A helical binder on a charged and aromatic thioredoxin-like surface

How does a small protein hold on to a surface that is greasy in one place and strongly charged in the next? That is the problem posed by this target, a thioredoxin domain-containing protein from Flavobacteriia. The site offers aromatic rings and a proline, which suit nonpolar contact. Around them stand many lysines and an arginine, whose positive charges need water or a partner of opposite charge. One aspartate adds a spot of negative charge. A binder has to satisfy all of these at once, and the binder here is a minibinder that does its work with two helices.

Everything said below about structures and effects comes from a computer model; it is likely to be informative, but no experiment has checked it.

The target chain reads: MKMYSLLLILMFCGMVNAQESFEENVQDVEVIEEVEINWFTDFKTAKAAAKKQSKPMLVYFTGSDWCKPCVKLKKDFFNTPQFAEASEDYIVVMLDIPYRDDIITIEQKQINKDMQKKLRVSKFPTLLALDHNGRERNRMERYSFPDPQYYWEFMDNNERLFGL

The starting binder reads: SRRMLEELIFWYEYFVALVPYLTKDITEQIENVEPDEESIEELEEDIQLAMDMIRDEYQELMRMLRDYLRSLQ

The two are predicted to dock like this:
Amino acid sequence: MKMYSLLLILMFCGMVNAQESFEENVQDVEVIEEVEINWFTDFKTAKAAAKKQSKPMLVYFTGSDWCKPCVKLKKDFFNTPQFAEASEDYIVVMLDIPYRDDIITIEQKQINKDMQKKLRVSKFPTLLALDHNGRERNRMERYSFPDPQYYWEFMDNNERLFGL
Amino acid sequence: SRRMLEELIFWYEYFVALVPYLTKDITEQIENVEPDEESIEELEEDIQLAMDMIRDEYQELMRMLRDYLRSLQ
């Protein structure tokens, strides 16, 4: 008699746990999506793609191992579903200029520094908006106030500039 | 305000990281410069750019410090 009651209790507890686990898994899938964006890492290659596709460019200058505002901006803005969607209309380029020599090749680091000089980038982070011929139309500099709203306003302005 | 202090400290940490980054870059350029006029002129321009970057970000840090201090009054 007592063994039947214990078995029924164990079966009931098992069913409740399975139901909660199922609902939690569905909820986790719906909440946590990894953002994937195909960043170009070389300006010349990105510019060729922009011209071929007739797309404007977003060119992001960063220092991945020394620039805390750059890392924060990447988390707050670039690594969001909203930016992934907005970025579909652009060729997106990340030009990293790290302190260390083993994060990117020395050759690529020099290329990125040459582009920094050519585009007159004197602040980190800097986000440039270029047309499909590589001509600068807009820029946003710094992330002094870690509030991505200023970068969303910049994106709204770019959409107007490029007729998107 | 406490938010202004946190922003100031965040900016200060950035400024403290910027200087050694630029120092390493300029030191490497000095060590490798060719002794011709064109290469020396290019190095001088790069040094001036680095100094301008330090000055501009120092001025921003001082602006943020002044804003924080005014918020305490």

In the starting model, helix 1 of the binder lays Tyr14, Ala17, Leu18 and Tyr21 against the target's Trp66, while helix 2 points several acidic residues at the target's Lys117, Lys123 and Arg142. Each mutant below is compared with the running best, which at first is this starting design.

What happens when a ring and an acid are both replaced, in the mutant Y14N/E57V? Computed binding goes down, and the running best stays. Tyr14, on helix 1, packs on the target's Trp66, Cys67 and Pro69, and its side chain hydrogen-bonds to the backbone of Phe124. Asn14 keeps only the Pro69 contact. On helix 2, Glu57 loses its salt bridge with Arg142, since Val57 finds no steady partner. The binder also shifts, gaining some contacts and losing the Asp56 bridge to Lys123. Losing both the ring and the charge plausibly hurts, but this pair cannot divide the blame.

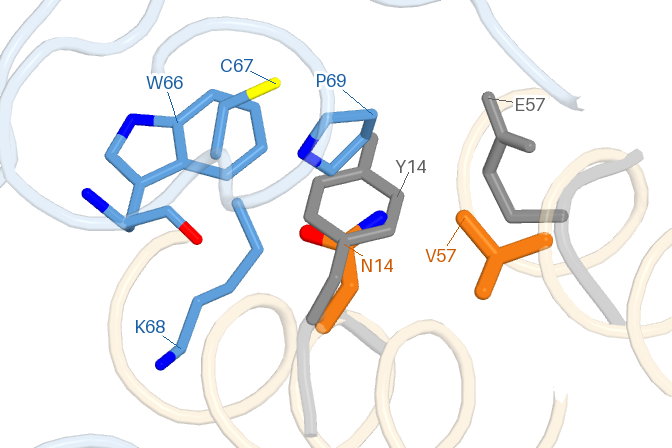
The mutant Y14N/E57V near the target's Trp66, Cys67, Lys68 and Pro69 (blue), with the old side chain in gray and the new one in orange. Here and below, any dashes link polar atoms that lie close in one sampled model; the text follows the consensus of the predictions, so the two can differ.

Suppose position 14 becomes a long, charged side chain, and position 60 does too: Y14R/E60K. How does that fare? It falls far below the running best, which is kept. Before the change, Tyr14 fills the place by Trp66, Cys67 and Pro69, and Glu60 on helix 2 packs on Arg142. Afterwards the model cannot settle on a reliable placement, so there are no new contacts to interpret. A fair inference is that two extra positive charges sit poorly on a surface already crowded with lysine and arginine, though the two mutations are not separated.

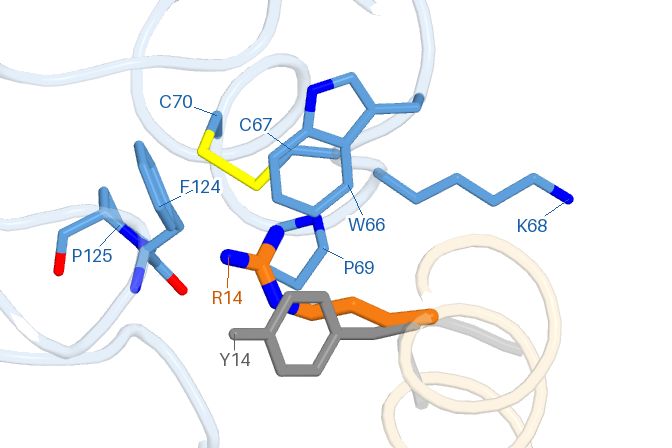
Y14R laid onto the earlier design's pose, with the target's Trp66, Cys67, Lys68, Pro69, Cys70, Phe124 and Pro125.

Now consider one acid on helix 1, cut back to a methyl group: E13A. What does the model say? The modelled interaction gets weaker, and the running best is unchanged. Glu13 forms a salt bridge with the target's Lys68, whereas Ala13 has only marginal contact with that lysine. The likely reason is simple: a negative charge beside Lys68 has gone, and alanine offers nothing in its place.

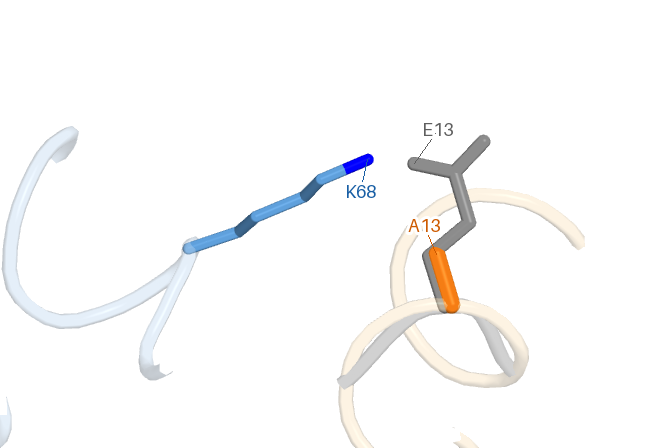
E13A beside the target's Lys68.

What if the side chain at position 14 is removed altogether, with Y14G as the only mutation? This mutant is inferior by a wide margin, so it is not carried forward. The packing on Trp66 and Cys67 disappears, as does the hydrogen bond to the Phe124 backbone, leaving a faint touch on Pro69. Nearby, Ala17 also loses its packing on Trp66. Because nothing else is mutated, the large drop belongs to this position, and the missing aromatic bulk is the probable cause.

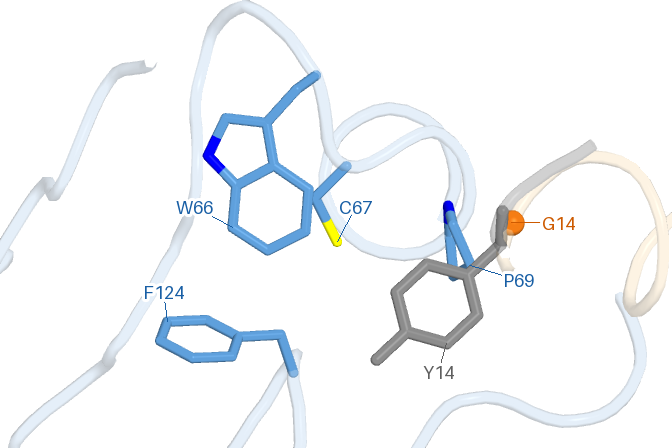
Y14G near the target's Trp66, Cys67, Pro69 and Phe124.

Does a bigger ring on helix 1 matter when a helix 2 leucine is trimmed alongside it, as in F10W/L49V? The two designs come out about level, and the running best stays. Phe10 packs on the target's Lys68, Pro69 and Lys72; Trp10 keeps all three and adds Phe145. Leu49 makes only slight contact with Ser122, and Val49 makes no steady contact. The extra ring contact brings no visible gain here, but with two mutations together a small benefit and a small cost could be hiding each other.

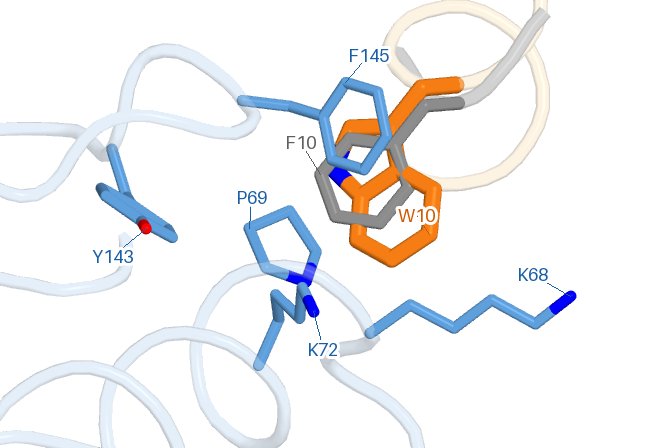
F10W near the target's Lys68, Pro69, Lys72, Tyr143 and Phe145.

At position 24 of helix 1, what follows from trading a charged chain for a greasy one, K24L? The mutant underperforms in silico and is set aside. Lys24 packs on Tyr99, hydrogen-bonds to that residue's backbone and bridges to Asp101, although it also lies close to the like-charged Lys109. Leu24 keeps only the packing on Tyr99. A nonpolar chain probably suits this charged neighborhood poorly. Other contacts move as well: Phe10 gains Phe145, while Glu7, Trp11 and Tyr14 each lose one.

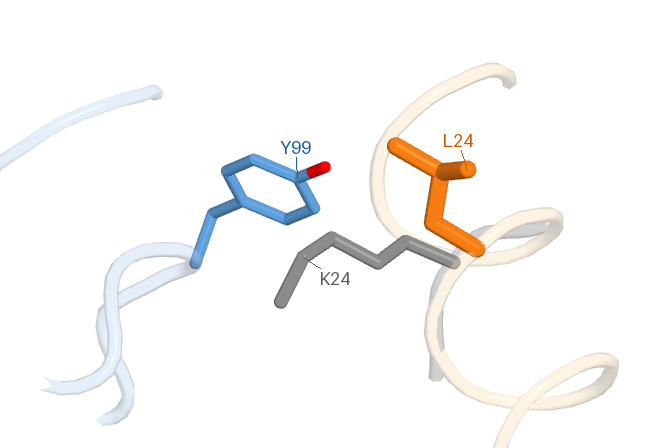
K24L near the target's Tyr99.

And if two acids on helix 1 both become uncharged, in E7I/E13Y? Computed binding goes down, leaving the running best in place. Ile7 still packs on Phe145, just as Glu7 does. Tyr13 packs on Lys68 but cannot form the salt bridge that Glu13 makes. Farther off, Glu42 loses its bridge to Lys117. The missing charge at position 13 is a reasonable suspect, given that E13A alone is also worse, but what Ile7 contributes remains unknown.

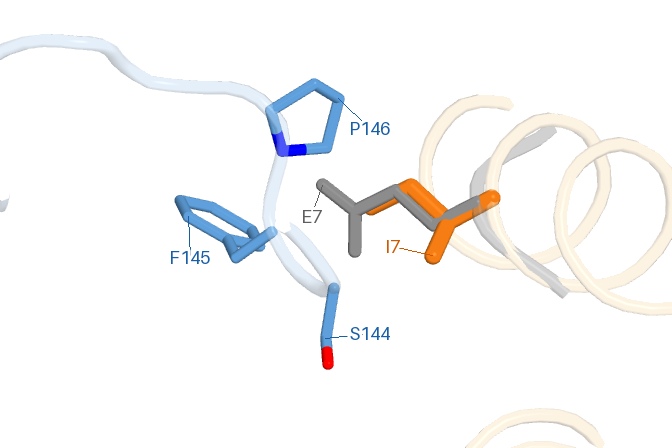
E7I near the target's Ser144, Phe145 and Pro146.

Take Glu57 on helix 2 by itself: how does the mutant E57L compare? It scores below the running best, which is retained. The salt bridge with Arg142 is lost, and Leu57 has no steady contact. The binder shifts so that Asp56 reaches Arg142 instead and Leu49 packs on Ser122, but Glu7, Phe10 and Trp11 each lose a contact on the other helix. The simplest inference is that an acid facing Arg142 is worth more than a nonpolar chain there.

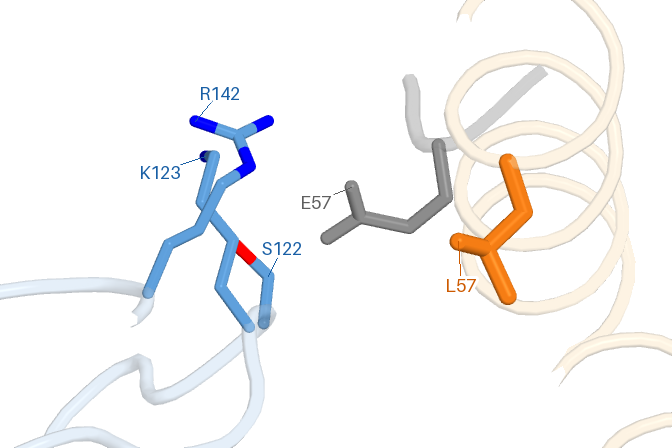
E57L near the target's Ser122, Lys123 and Arg142.

What does it do to exchange one ring for another on helix 1 and an acid for its amide on helix 2, W11Y/D46N? This mutant is superior by the score and becomes the running best. Trp11 packs on Arg142 and Ser144; Tyr11 still packs on Ser144 and now hydrogen-bonds to Arg142. Asp46 has a salt bridge with Lys117, which Asn46 replaces with a hydrogen bond. Tyrosine's polar hydroxyl is a plausible source of the gain, but the mutations come together, so neither can be given the credit.

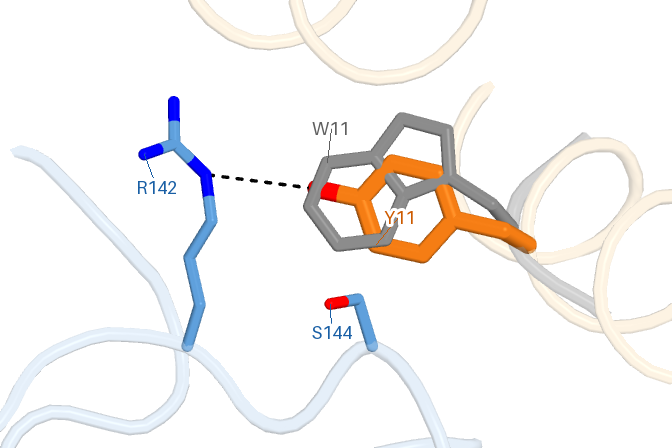
W11Y near the target's Arg142 and Ser144.

With Tyr11 and Asn46 now in place, what happens around Tyr99 when P20H/K24E is made? Essentially nothing: predicted affinity is unchanged, and the running best stays. His20 grazes Tyr99 no more firmly than Pro20 does. Glu24 keeps the packing on Tyr99 but loses the hydrogen bond to its backbone and the bridge to Asp101. From those losses one might expect a penalty, and the contacts do not explain why none appears.

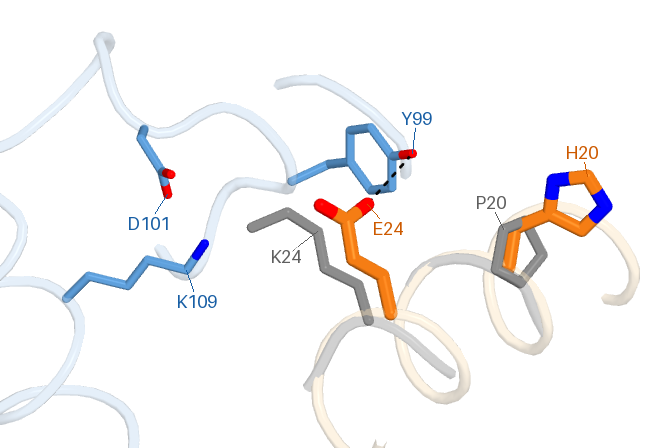
P20H/K24E near the target's Tyr99, Asp101 and Lys109.

Does it matter what sits at positions 2 and 27 of helix 1, changed here as R2E/T27G? The model sees no real difference, and the running best is kept. Neither Arg2 nor Thr27 has a steady target contact, and neither do Glu2 and Gly27. With no partner on the target before or after, a flat result is unsurprising.

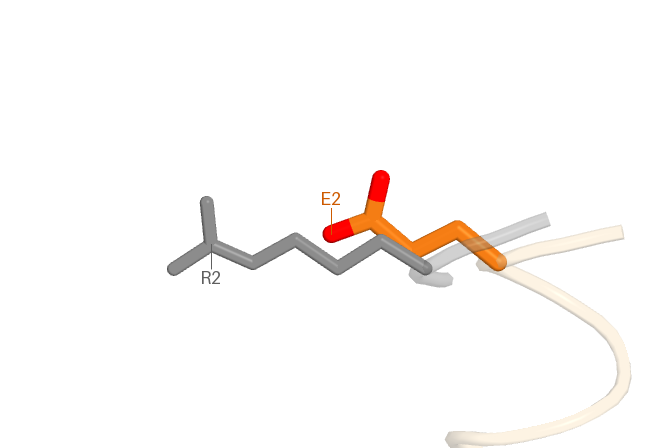
R2E, with no target residue close enough to be drawn.

Arg142 has neighbors on both helices; how does it respond to Y11D/E60T? The mutant scores level with the running best and does not replace it. Asp11 exchanges Tyr11's hydrogen bond for a salt bridge with Arg142, but gives up the packing on Ser144. Thr60 only skims Arg142, where Glu60 packs on it, and Glu13 gains packing on Lys68. A new charge pair may be offsetting the lost contacts, though the pair of mutations leaves this open.

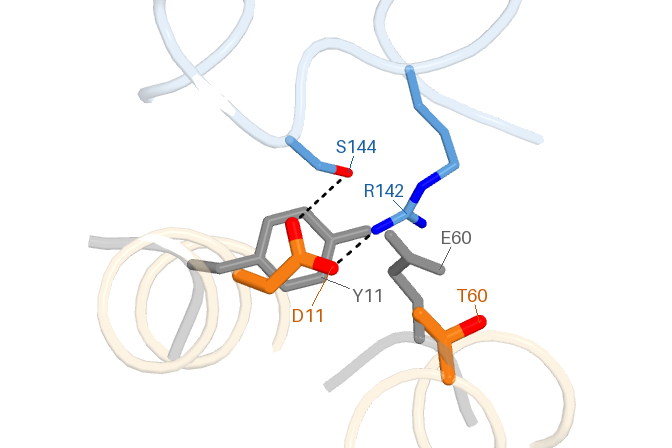
Y11D/E60T near the target's Arg142 and Ser144.

What if the proline at position 20 becomes a long, positively charged residue, P20R? Predicted binding goes up, and P20R joins the running best. Pro20 makes only glancing contact with the target's Tyr99, while Arg20 packs on it. This is a single mutation, so the improvement belongs to it. The likely reason is reach: arginine is long enough to lie against a ring that proline hardly meets.

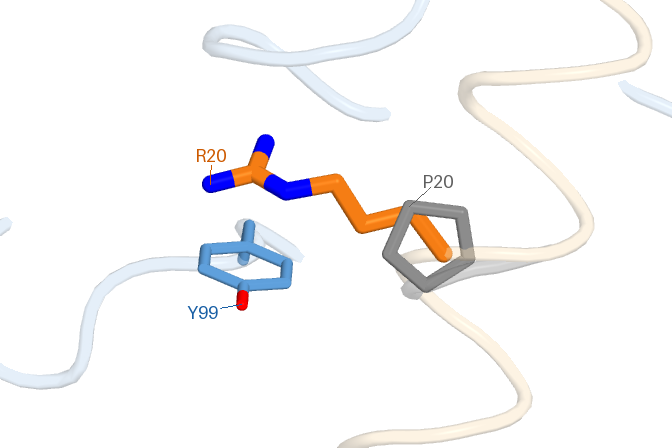
P20R near the target's Tyr99.

Asp25 is an acid on helix 1; can its uncharged, slightly longer relative do the same job in D25Q? The modelled interaction weakens, so the aspartate stays. Asp25 forms a salt bridge with Lys113. Gln25 both hydrogen-bonds to that lysine and packs on it, yet still ranks lower. More contact is evidently not the whole story, and the lost negative charge is the probable cost.

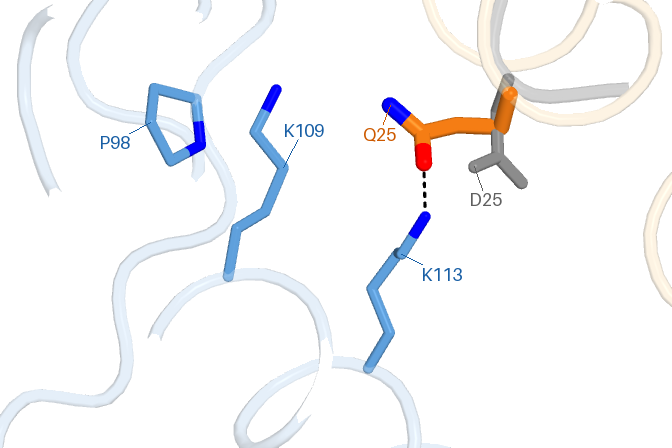
D25Q near the target's Pro98, Lys109 and Lys113.

How does the design respond when position 20 returns to proline while helix 2 receives a larger ring, R20P/L49F? It underperforms the running best, which is unchanged. Pro20 again only brushes Tyr99, and Phe49 packs on Ser122 where Leu49 packs on Lys117. Tyr21 loses its packing on Tyr99, Glu45 its packing on Lys117, and Asp56 its bridge to Lys123, against new packing from Tyr11 and Asp25. Losing Arg20 fits the decline, since gaining it helped, but the effect of Phe49 is not isolated.

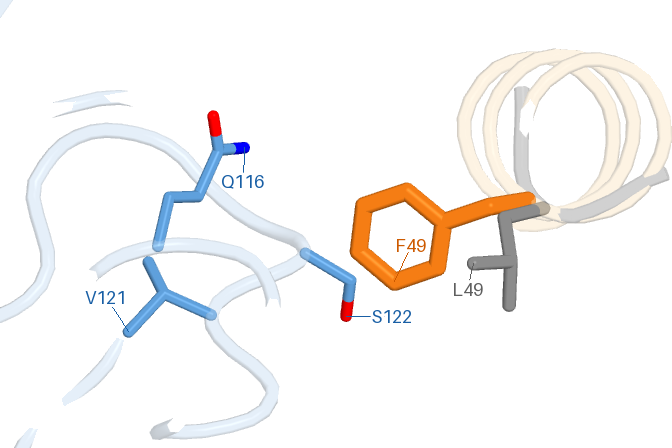
L49F near the target's Gln116, Val121 and Ser122.

Finally, if Glu13 keeps its charge but becomes shorter by one carbon, what does E13D do? It performs about the same, and the running best stands. The salt bridge with Lys68 fades to a marginal contact, and the binder shifts slightly in its seat. Retaining the negative charge near Lys68 may be what spares this mutant, though the contacts alone do not settle it.

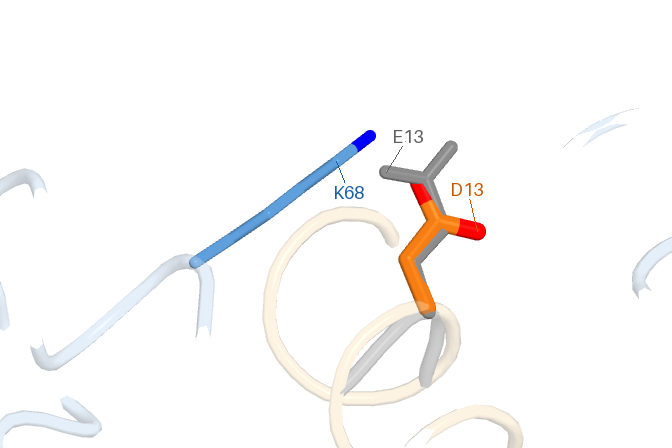
E13D near the target's Lys68.

The overall best is therefore the design carrying W11Y/D46N/P20R, and by the model it is far superior to the start. Its sequence reads: SRRMLEELIFYYEYFVALVRYLTKDITEQIENVEPDEESIEELEENIQLAMDMIRDEYQELMRMLRDYLRSLQ

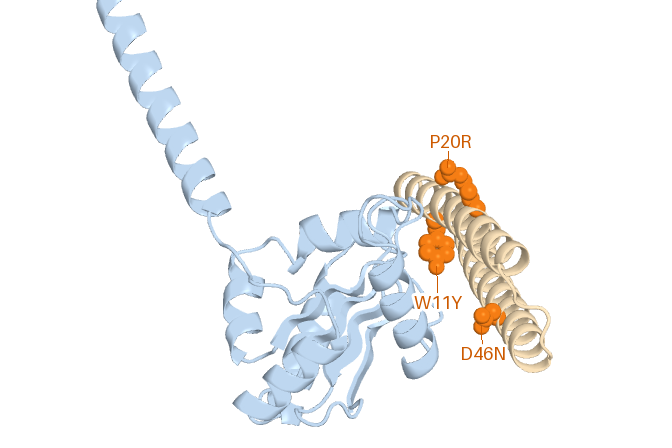
The whole final complex, with the target in pale blue, the binder in pale orange, and the side chains that differ from the start as orange spheres.

What, then, does this target want from a binder? The predictions favor a large aromatic at position 14, against Trp66, Cys67 and Pro69: glycine alone is far worse there, and asparagine and arginine both appear in losing pairs. They favor negative charge at three places: position 13 near Lys68, position 25 near Lys113, and position 57 facing Arg142. At position 13 aspartate serves about as well as glutamate, but alanine does not. At position 25 even a well-placed glutamine falls short.

Near Tyr99, the predictions favor arginine at position 20, where proline and histidine hardly touch the ring. At position 24, leucine is worse than lysine, while glutamate, tested alongside P20H, is not; a charged residue looks the safer choice. Tyrosine at position 11 and asparagine at position 46 are favored as a pair, with their separate shares unknown.

Phe10, Ala17, Leu18, Tyr21 and Met53 supply much of the remaining nonpolar contact in the final model. Of these only Phe10 is varied, and tryptophan there, paired with L49V, makes no difference. What the predictions advise against is emptying position 14, stripping the acids that face lysine and arginine, and counting contacts without asking whether their charges match.